The target is an HTH domain-containing protein from Lachnospiraceae.

Target sequence: MKGKKYFRVLYMYDQMKAGKVVVTTDAINMFDVDRRTIQRDLNEIRCYLADRKVLDGTVTDMVVYDKSKGGYILKEVA

Starting nanobody, numbered sequentially along the chain: QVQLQESGGGLVQAGGSLRLSCAASGNIYIIFYSGWYRQAPGKEREFVAGISSRGYTRYADSVKGRFTISRDNAKNTVYLQMNSLKPEDTAVYYCAVGAATRRNPYTPYEYWGQGTQVTVSS

Predicted structure:
Amino acid sequence: MKGKKYFRVLYMYDQMKAGKVVVTTDAINMFDVDRRTIQRDLNEIRCYLADRKVLDGTVTDMVVYDKSKGGYILKEVA
Amino acid sequence: QVQLQESGGGLVQAGGSLRLSCAASGNIYIIFYSGWYRQAPGKEREFVAGISSRGYTRYADSVKGRFTISRDNAKNTVYLQMNSLKPEDTAVYYCAVGAATRRNPYTPYEYWGQGTQVTVSS
């Protein structure tokens, strides 16, 4: 079943916030969308975090791909 | 690889104006945010102004009403218009961007310029 964008974005953000790794192929299969759609969703999270970094100045997390874990995580950056 | 080139610094009398520019070059996929920071000798680097990819802005209290951040997306350039300059604004000004390259579109980094000196004389 194709997941709605707001659910995909919130779910993936919540997973990474809980310290879990978001693997693109798992997300493709879970939400029944293509790779480019998952990449756009992850960029929405990046844009949100960047907006928060500007708006309140205390957000230090960024969505990054971690090669050793094979997926996306939230990583604190200075 | 992203390179940032700051320009527009210099010596100006108190009450004067300067406009800083920061041009980002390289194989840029997306810039998520841009900002200006400054560091005076013997002090920690401090936030001055920031702008997000969606246009939200924030300013340090010490510069509100005097400084304006803006950007030109077509040129990948961010600007800082500095008006009513005070001697306390004397510092090296750095730009920073959070960006991803086309070679690594899934791994953004924070890139920093080399800095440009702003000196405000009384």

All structures and effects on binding described here come from computer modelling, not from measurement.

## Variant 1: position 52

The first mutation puts tyrosine in place of Ser52, a CDR2 residue that hydrogen-bonds to the target's Asp51 and rests against its Val54. Predicted binding is far worse than that of the starting design, which remains the baseline. The variant cannot be placed reliably on the target. Serine is small, and an aromatic ring probably does not fit so close to the target helix.

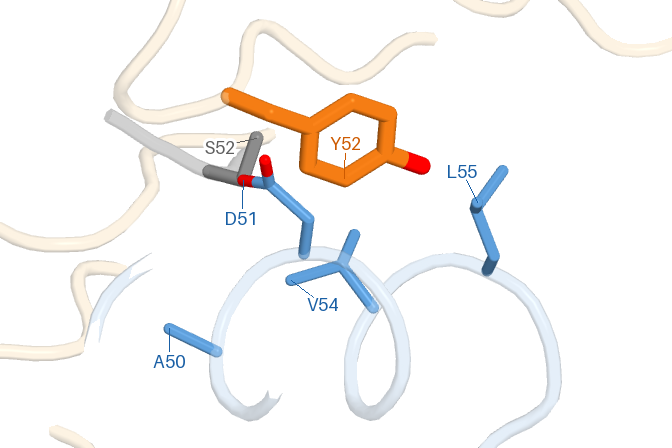
Tyrosine in place of Ser52, with the old side chain in gray, the new one in orange, and target Ala50, Asp51, Val54 and Leu55 in blue. These views use one predicted model apiece and draw its polar contacts as dashes; a bond that most other predictions lack is treated as absent in the text.

## Variant 2: position 58

Glutamine goes in place of Arg58, which lies against target Val54 and hydrogen-bonds to its backbone. With this mutation, binding is predicted to weaken, so arginine stays. No dependable binding arrangement emerges. Glutamine can also donate hydrogen bonds, but may lack the reach to do so here.

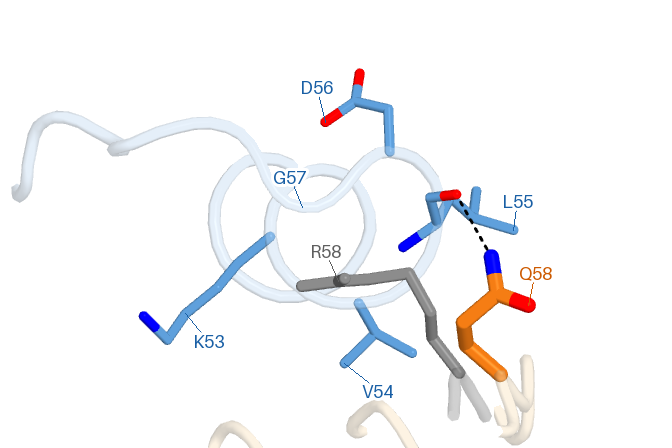
Glutamine in place of Arg58, beside target Lys53 through Gly57.

## Variant 3: position 100

This variant has leucine in place of Ala100, a CDR3 residue with no consistent target contact. The mutation is predicted to be strongly affinity-enhancing, and the variant becomes the baseline. Leucine itself only grazes target Asn43 and Arg46. Elsewhere, binder Ile30 now meets target Asn43, while binder Thr107 settles against target Val64 and hydrogen-bonds to the backbone of Tyr65. The benefit may therefore be indirect, with leucine helping to seat the loops.

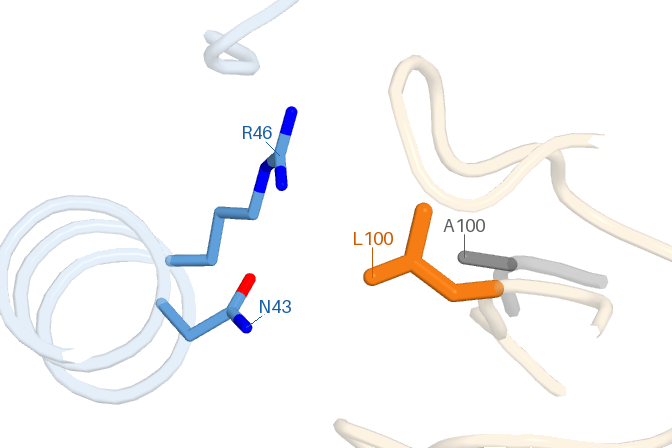
Leucine in place of Ala100, near target Asn43 and Arg46.

## Variant 4: positions 54 and 108

Glutamine in place of Arg54 comes together with glycine in place of Pro108. The arginine forms salt bridges with target Glu44 and Asp51 and touches Cys47, and the proline sits against target Arg46 and Met62. Modelled binding is worse than the baseline's, and neither mutation is kept.

Gln54 hydrogen-bonds to Asp51 but cannot form salt bridges, and Gly108 only skims the target. Binder Leu100 gains contact with Arg46, while binder Ile30 and Tyr106 lose target Asn43 and Tyr65, respectively. Either the lost charge or the loss of proline's rigid ring could be responsible.

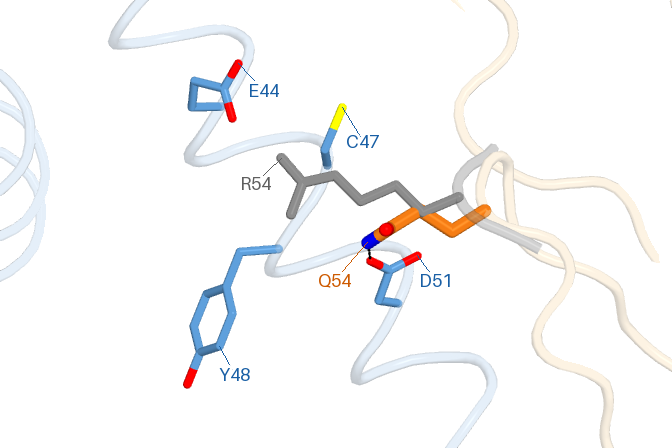
Glutamine in place of Arg54, with target Glu44, Cys47, Tyr48 and Asp51.

## Variant 5: position 56

Phenylalanine goes in place of Tyr56, which lies against target Asp51 and Leu55. Predicted binding is essentially unchanged, and the baseline keeps tyrosine. Phenylalanine makes the same contacts, suggesting that the ring does the work and the hydroxyl adds little.

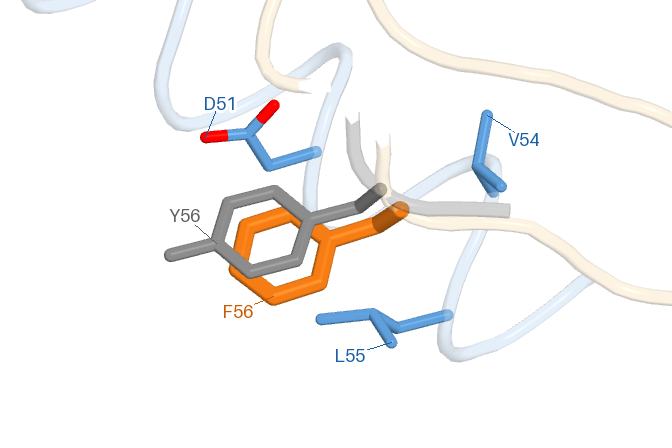
Phenylalanine in place of Tyr56, with target Asp51, Val54 and Leu55.

## Variant 6: position 52

Here methionine is in place of Ser52, the hydrogen-bond partner of target Asp51 and neighbor of target Val54. The computed effect is strongly affinity-reducing, and the mutation is dropped. The modelled complex becomes too uncertain to read contacts from. Methionine is flexible, yet fares as poorly as tyrosine, which suggests that this site needs a short side chain, a well-placed hydroxyl, or both.

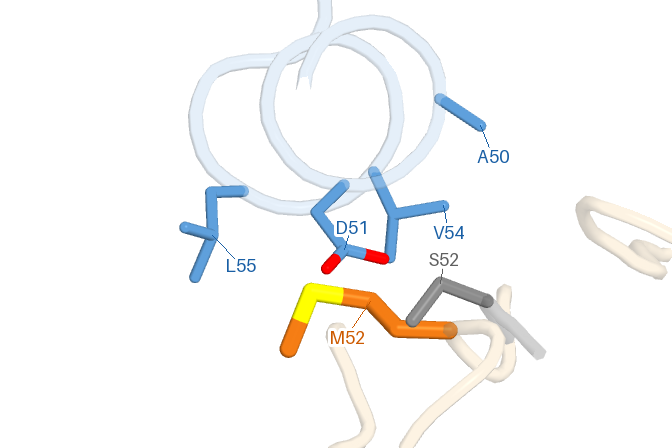
Methionine in place of Ser52, with target Ala50, Asp51, Val54 and Leu55.

## Variant 7: positions 52 and 98

This variant pairs threonine in place of Ser52 with leucine in place of Gly98. The serine contacts target Asp51 and Val54, while the glycine, in CDR3, has no lasting partner on the target. Predicted binding is better than the baseline's, and both mutations are carried forward.

Thr52 keeps the hydrogen bond to Asp51 and the contact with Val54, and also reaches target Ala50. Leu98 brushes target Met62. Binder Phe32 gains target Asn43, and binder Tyr33 shifts from target Ala50 and Lys53 to Val54. Threonine plausibly fits because it adds just a methyl group while retaining the hydroxyl, but the gain cannot be assigned to either mutation alone.

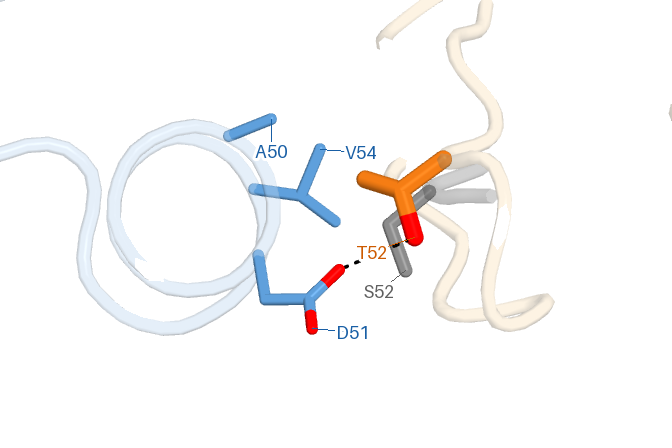
Threonine in place of Ser52, with target Ala50, Asp51 and Val54.

## Variant 8: position 56

Phenylalanine in place of Tyr56 is tested on the new baseline, where tyrosine still contacts target Asp51 and Leu55. Binding is predicted to stay about the same, so tyrosine is retained. Both contacts survive, and the hydroxyl looks dispensable in this background too.

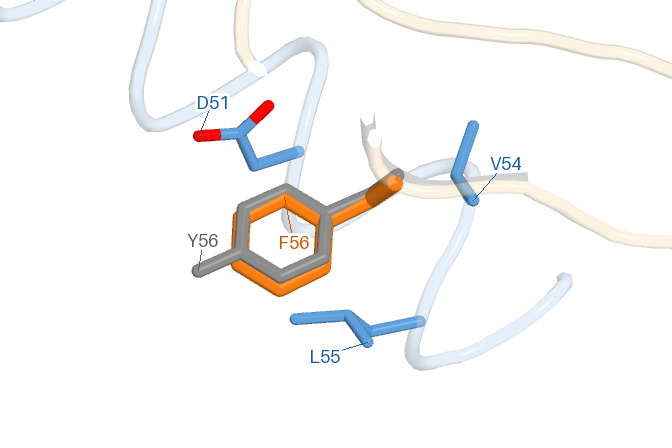
Phenylalanine in place of Tyr56, beside target Asp51, Val54 and Leu55.

## Variant 9: position 30

Arginine goes in place of Ile30, a CDR1 residue resting on target Asn43. The mutation is predicted to be affinity-neutral and is not adopted. Arg30 makes only glancing contact with target Asn43 and Cys47. Since loosening the isoleucine's contact has no clear cost, that contact is probably a minor one.

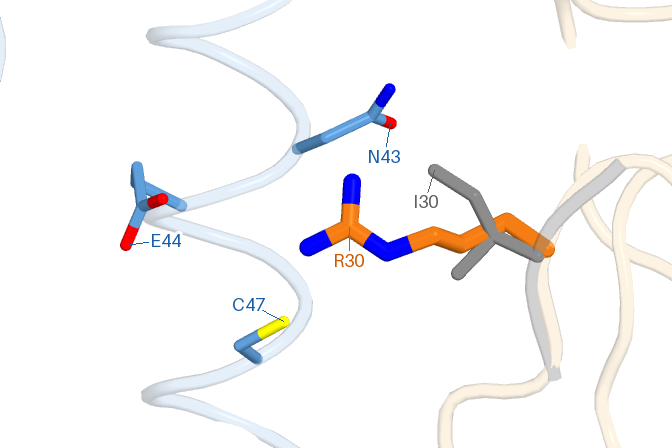
Arginine in place of Ile30, with target Asn43, Glu44 and Cys47.

## Variant 10: position 105

The next mutation is glycine in place of Pro105, which just brushes target Arg46 from CDR3. Modelled binding is on par with the baseline, which is left as it is. Gly105 lightly touches target Gln39 and Arg46, and binder Leu98 sits more firmly against target Met62. The loop apparently does not depend on this proline's stiffness.

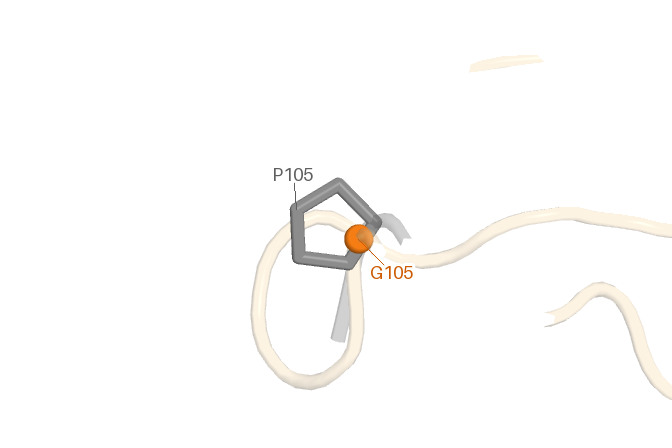
Glycine in place of Pro105, with no target residue close enough to be drawn.

## Variant 11: positions 56 and 58

Isoleucine in place of Tyr56 is combined with tyrosine in place of Arg58. The original tyrosine contacts target Asp51 and Leu55, and the arginine hydrogen-bonds to the backbone of target Val54. Together the mutations weaken predicted binding, and both are discarded.

Ile56 keeps the tyrosine's contacts and adds Val54. Tyr58 still lies against Val54 but lacks the backbone hydrogen bond, and binder Thr52 loses target Ala50. The missing bond is a reasonable suspect, since replacing Arg58 alone was also unfavorable, though isoleucine may contribute.

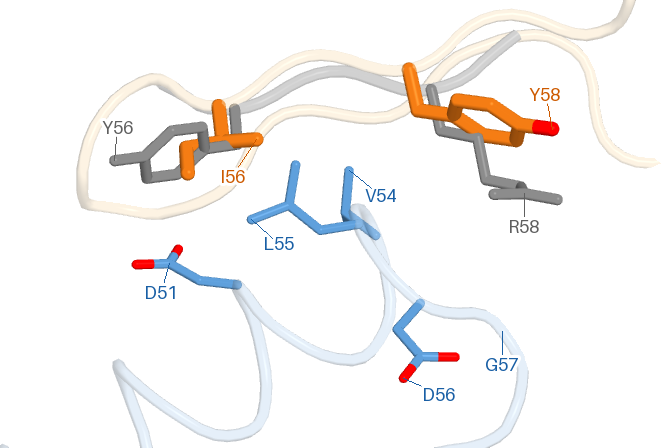
Isoleucine in place of Tyr56 and tyrosine in place of Arg58, with target Asp51 and Val54 through Gly57.

## Variant 12: position 57

Arginine goes in place of Thr57, which has only slight contact with target Val54. The modelled effect is affinity-neutral, and threonine stays. Arginine is just as loosely engaged with Val54. Although this position lies between two interface residues, its side chain probably points away from the target.

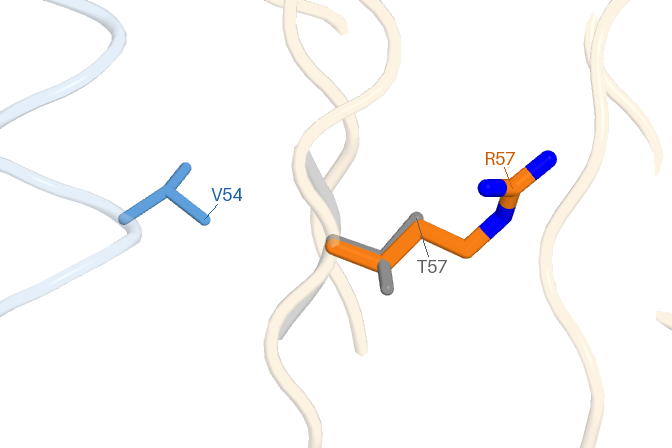
Arginine in place of Thr57, near target Val54.

## Variant 13: position 106

This variant has tryptophan in place of Tyr106, which lies against target Tyr65 and hydrogen-bonds through its own backbone to target Arg46. Predicted binding matches that of the baseline, so the mutation is not taken up. Tryptophan preserves both interactions. A backbone hydrogen bond needs no particular side chain, and the larger ring seems to find nothing more to grip.

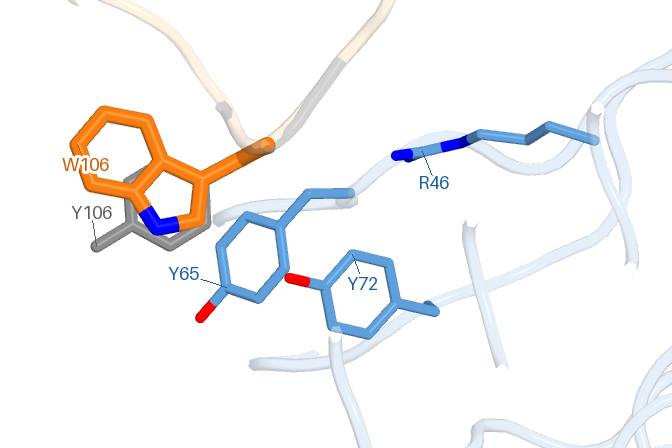
Tryptophan in place of Tyr106, with target Arg46, Tyr65 and Tyr72.

## Variant 14: position 57

Lysine goes in place of Thr57, at the fringe of target Val54. The mutation leaves computed binding essentially unchanged, and the baseline stands. Like arginine, lysine only grazes Val54, so a positive charge here appears to have no partner.

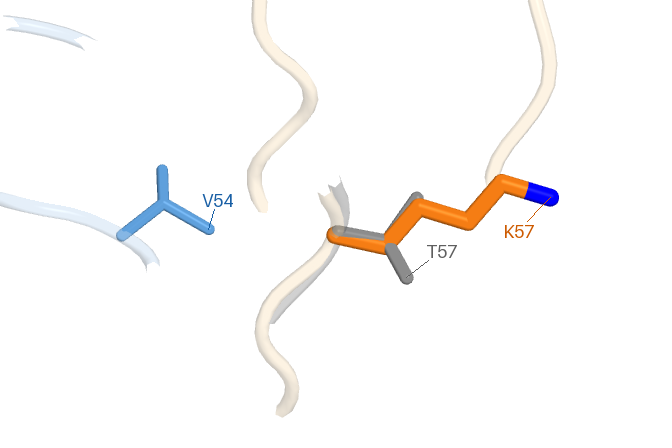
Lysine in place of Thr57, near target Val54.

## Variant 15: positions 32 and 57

Aspartate in place of Phe32 comes with tryptophan in place of Thr57. The phenylalanine, in CDR1, covers target Asn43, Arg46 and Cys47, while the threonine hardly reaches target Val54. The pair is predicted to be strongly affinity-reducing, and neither is kept.

Asp32 forms a salt bridge with Arg46 but gives up Asn43 and Cys47, and Trp57 remains peripheral. Binder Tyr106 loses its backbone hydrogen bond to Arg46, and binder Ile30 and Thr52 lose target Asn43 and Ala50. New contacts from binder Arg54, Leu100 and Tyr106, to target Cys47, Arg46 and Gln39 respectively, do not compensate. Position 57 has been tolerant, so the loss of the Phe32 ring is the likelier cause, although this pairing cannot establish it.

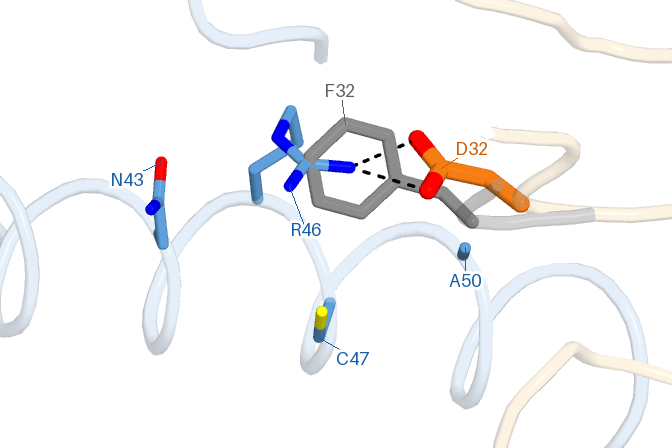
Aspartate in place of Phe32, with target Asn43, Arg46, Cys47 and Ala50.

## Variant 16: position 32

The only mutation here is glutamate in place of Phe32, the ring lying over target Asn43, Arg46 and Cys47. Predicted binding is far worse than the baseline's, so phenylalanine stays. The variant finds no trustworthy position on the target. Together with the aspartate result, this suggests that the patch favors a broad nonpolar surface. A carboxylate is costly to strip of water, even with an arginine nearby.

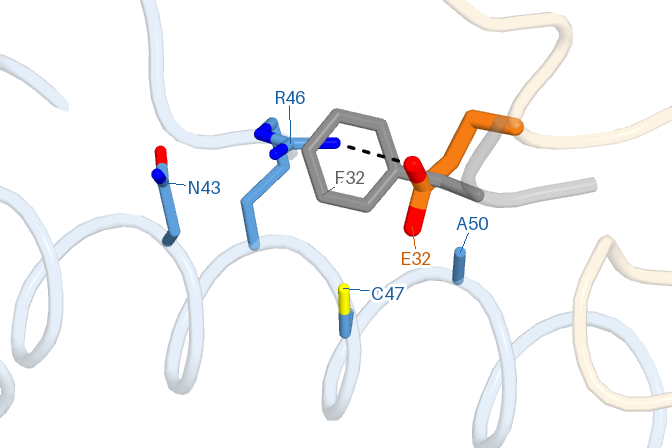
Glutamate in place of Phe32, with target Asn43, Arg46, Cys47 and Ala50.

## Variant 17: position 54

Tyrosine goes in place of Arg54, which forms salt bridges with target Glu44 and Asp51. Binding is predicted to weaken sharply, and the mutation is set aside. Tyr54 makes only faint contact with Asp51, while binder Phe32 loses target Asn43 and binder Thr52 loses target Ala50. Both neutral replacements for Arg54 have appeared in poorer variants, which points to a need for positive charge between these acidic residues.

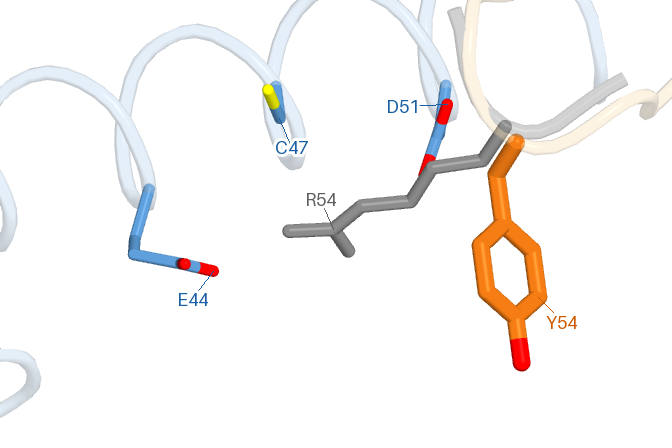
Tyrosine in place of Arg54, with target Glu44, Cys47 and Asp51.

## Variant 18: position 110

This variant has tyrosine in place of Glu110, a CDR3 residue with no stable target contact. The computed effect is affinity-enhancing, and the variant becomes the baseline. Tyr110 rests against Val77, near the end of the target chain. An aromatic ring probably suits this nonpolar side chain better than a carboxylate does, extending the interface at its edge.

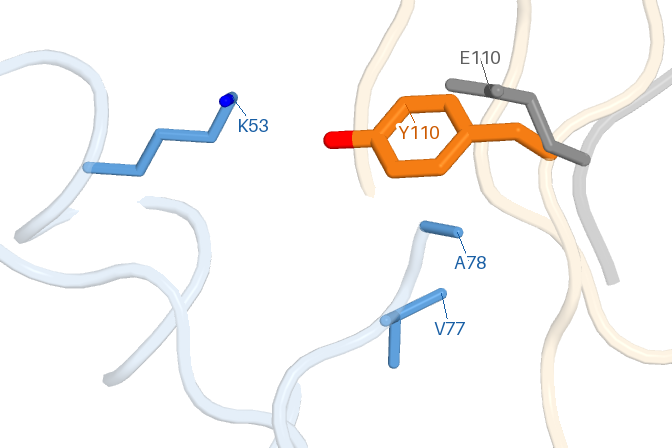
Tyrosine in place of Glu110, with target Lys53, Val77 and Ala78.

## Variant 19: position 53

Asparagine goes in place of Ser53, which lightly touches target Cys47. Modelled binding is level with the baseline, and serine is retained. Asn53 has no persistent target contact, so the serine's light touch probably counts for little.

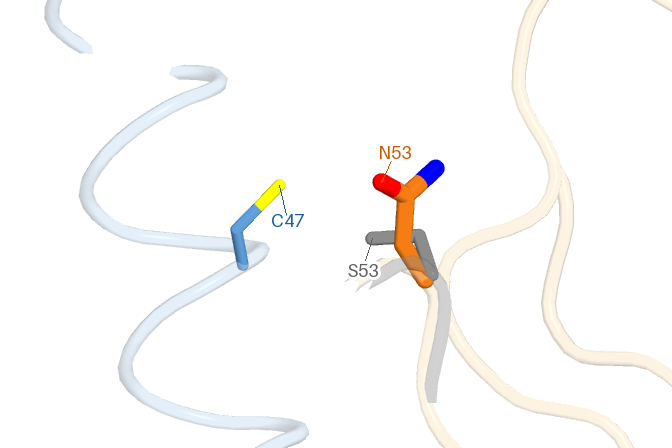
Asparagine in place of Ser53, near target Cys47.

## What the target wants from a binder

The best design overall is variant 18, with threonine in place of Ser52, leucine in place of Gly98 and of Ala100, and tyrosine in place of Glu110. Its interface is modelled with confidence, and its predicted binding is far better than that of the starting design.

Final sequence: QVQLQESGGGLVQAGGSLRLSCAASGNIYIIFYSGWYRQAPGKEREFVAGITSRGYTRYADSVKGRFTISRDNAKNTVYLQMNSLKPEDTAVYYCAVLALTRRNPYTPYYYWGQGTQVTVSS

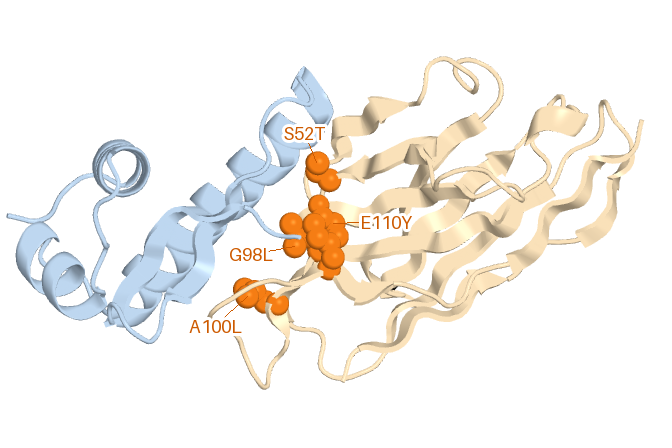
The whole final complex, with the target in pale blue, the binder in pale orange, and side chains that differ from the start as orange spheres.

Along the target's helical surface from Asn43 to Leu55, the predictions favor a binder with phenylalanine at 32 over target Asn43, Arg46 and Cys47, and a small hydroxyl-bearing residue at 52 beside target Asp51. They favor arginine at 54 for the target's Glu44 and Asp51, and arginine at 58 for the backbone of its Val54. Either tyrosine or phenylalanine serves at 56, against target Leu55.

In CDR3, binder residues 106 to 108 contact target Arg46 and the strand from Met62 to Tyr65, with tyrosine or tryptophan acceptable at 106. The predictions favor leucine at 100, probably for an indirect effect, and tyrosine at 110 against target Val77. Leucine at 98 is supported only in combination with Thr52.

The changes they disfavor are bulky side chains at 52, acidic ones at 32, and neutral replacements for Arg54 or Arg58. Single mutations tried at binder positions 30, 53, 57 and 105 make little predicted difference.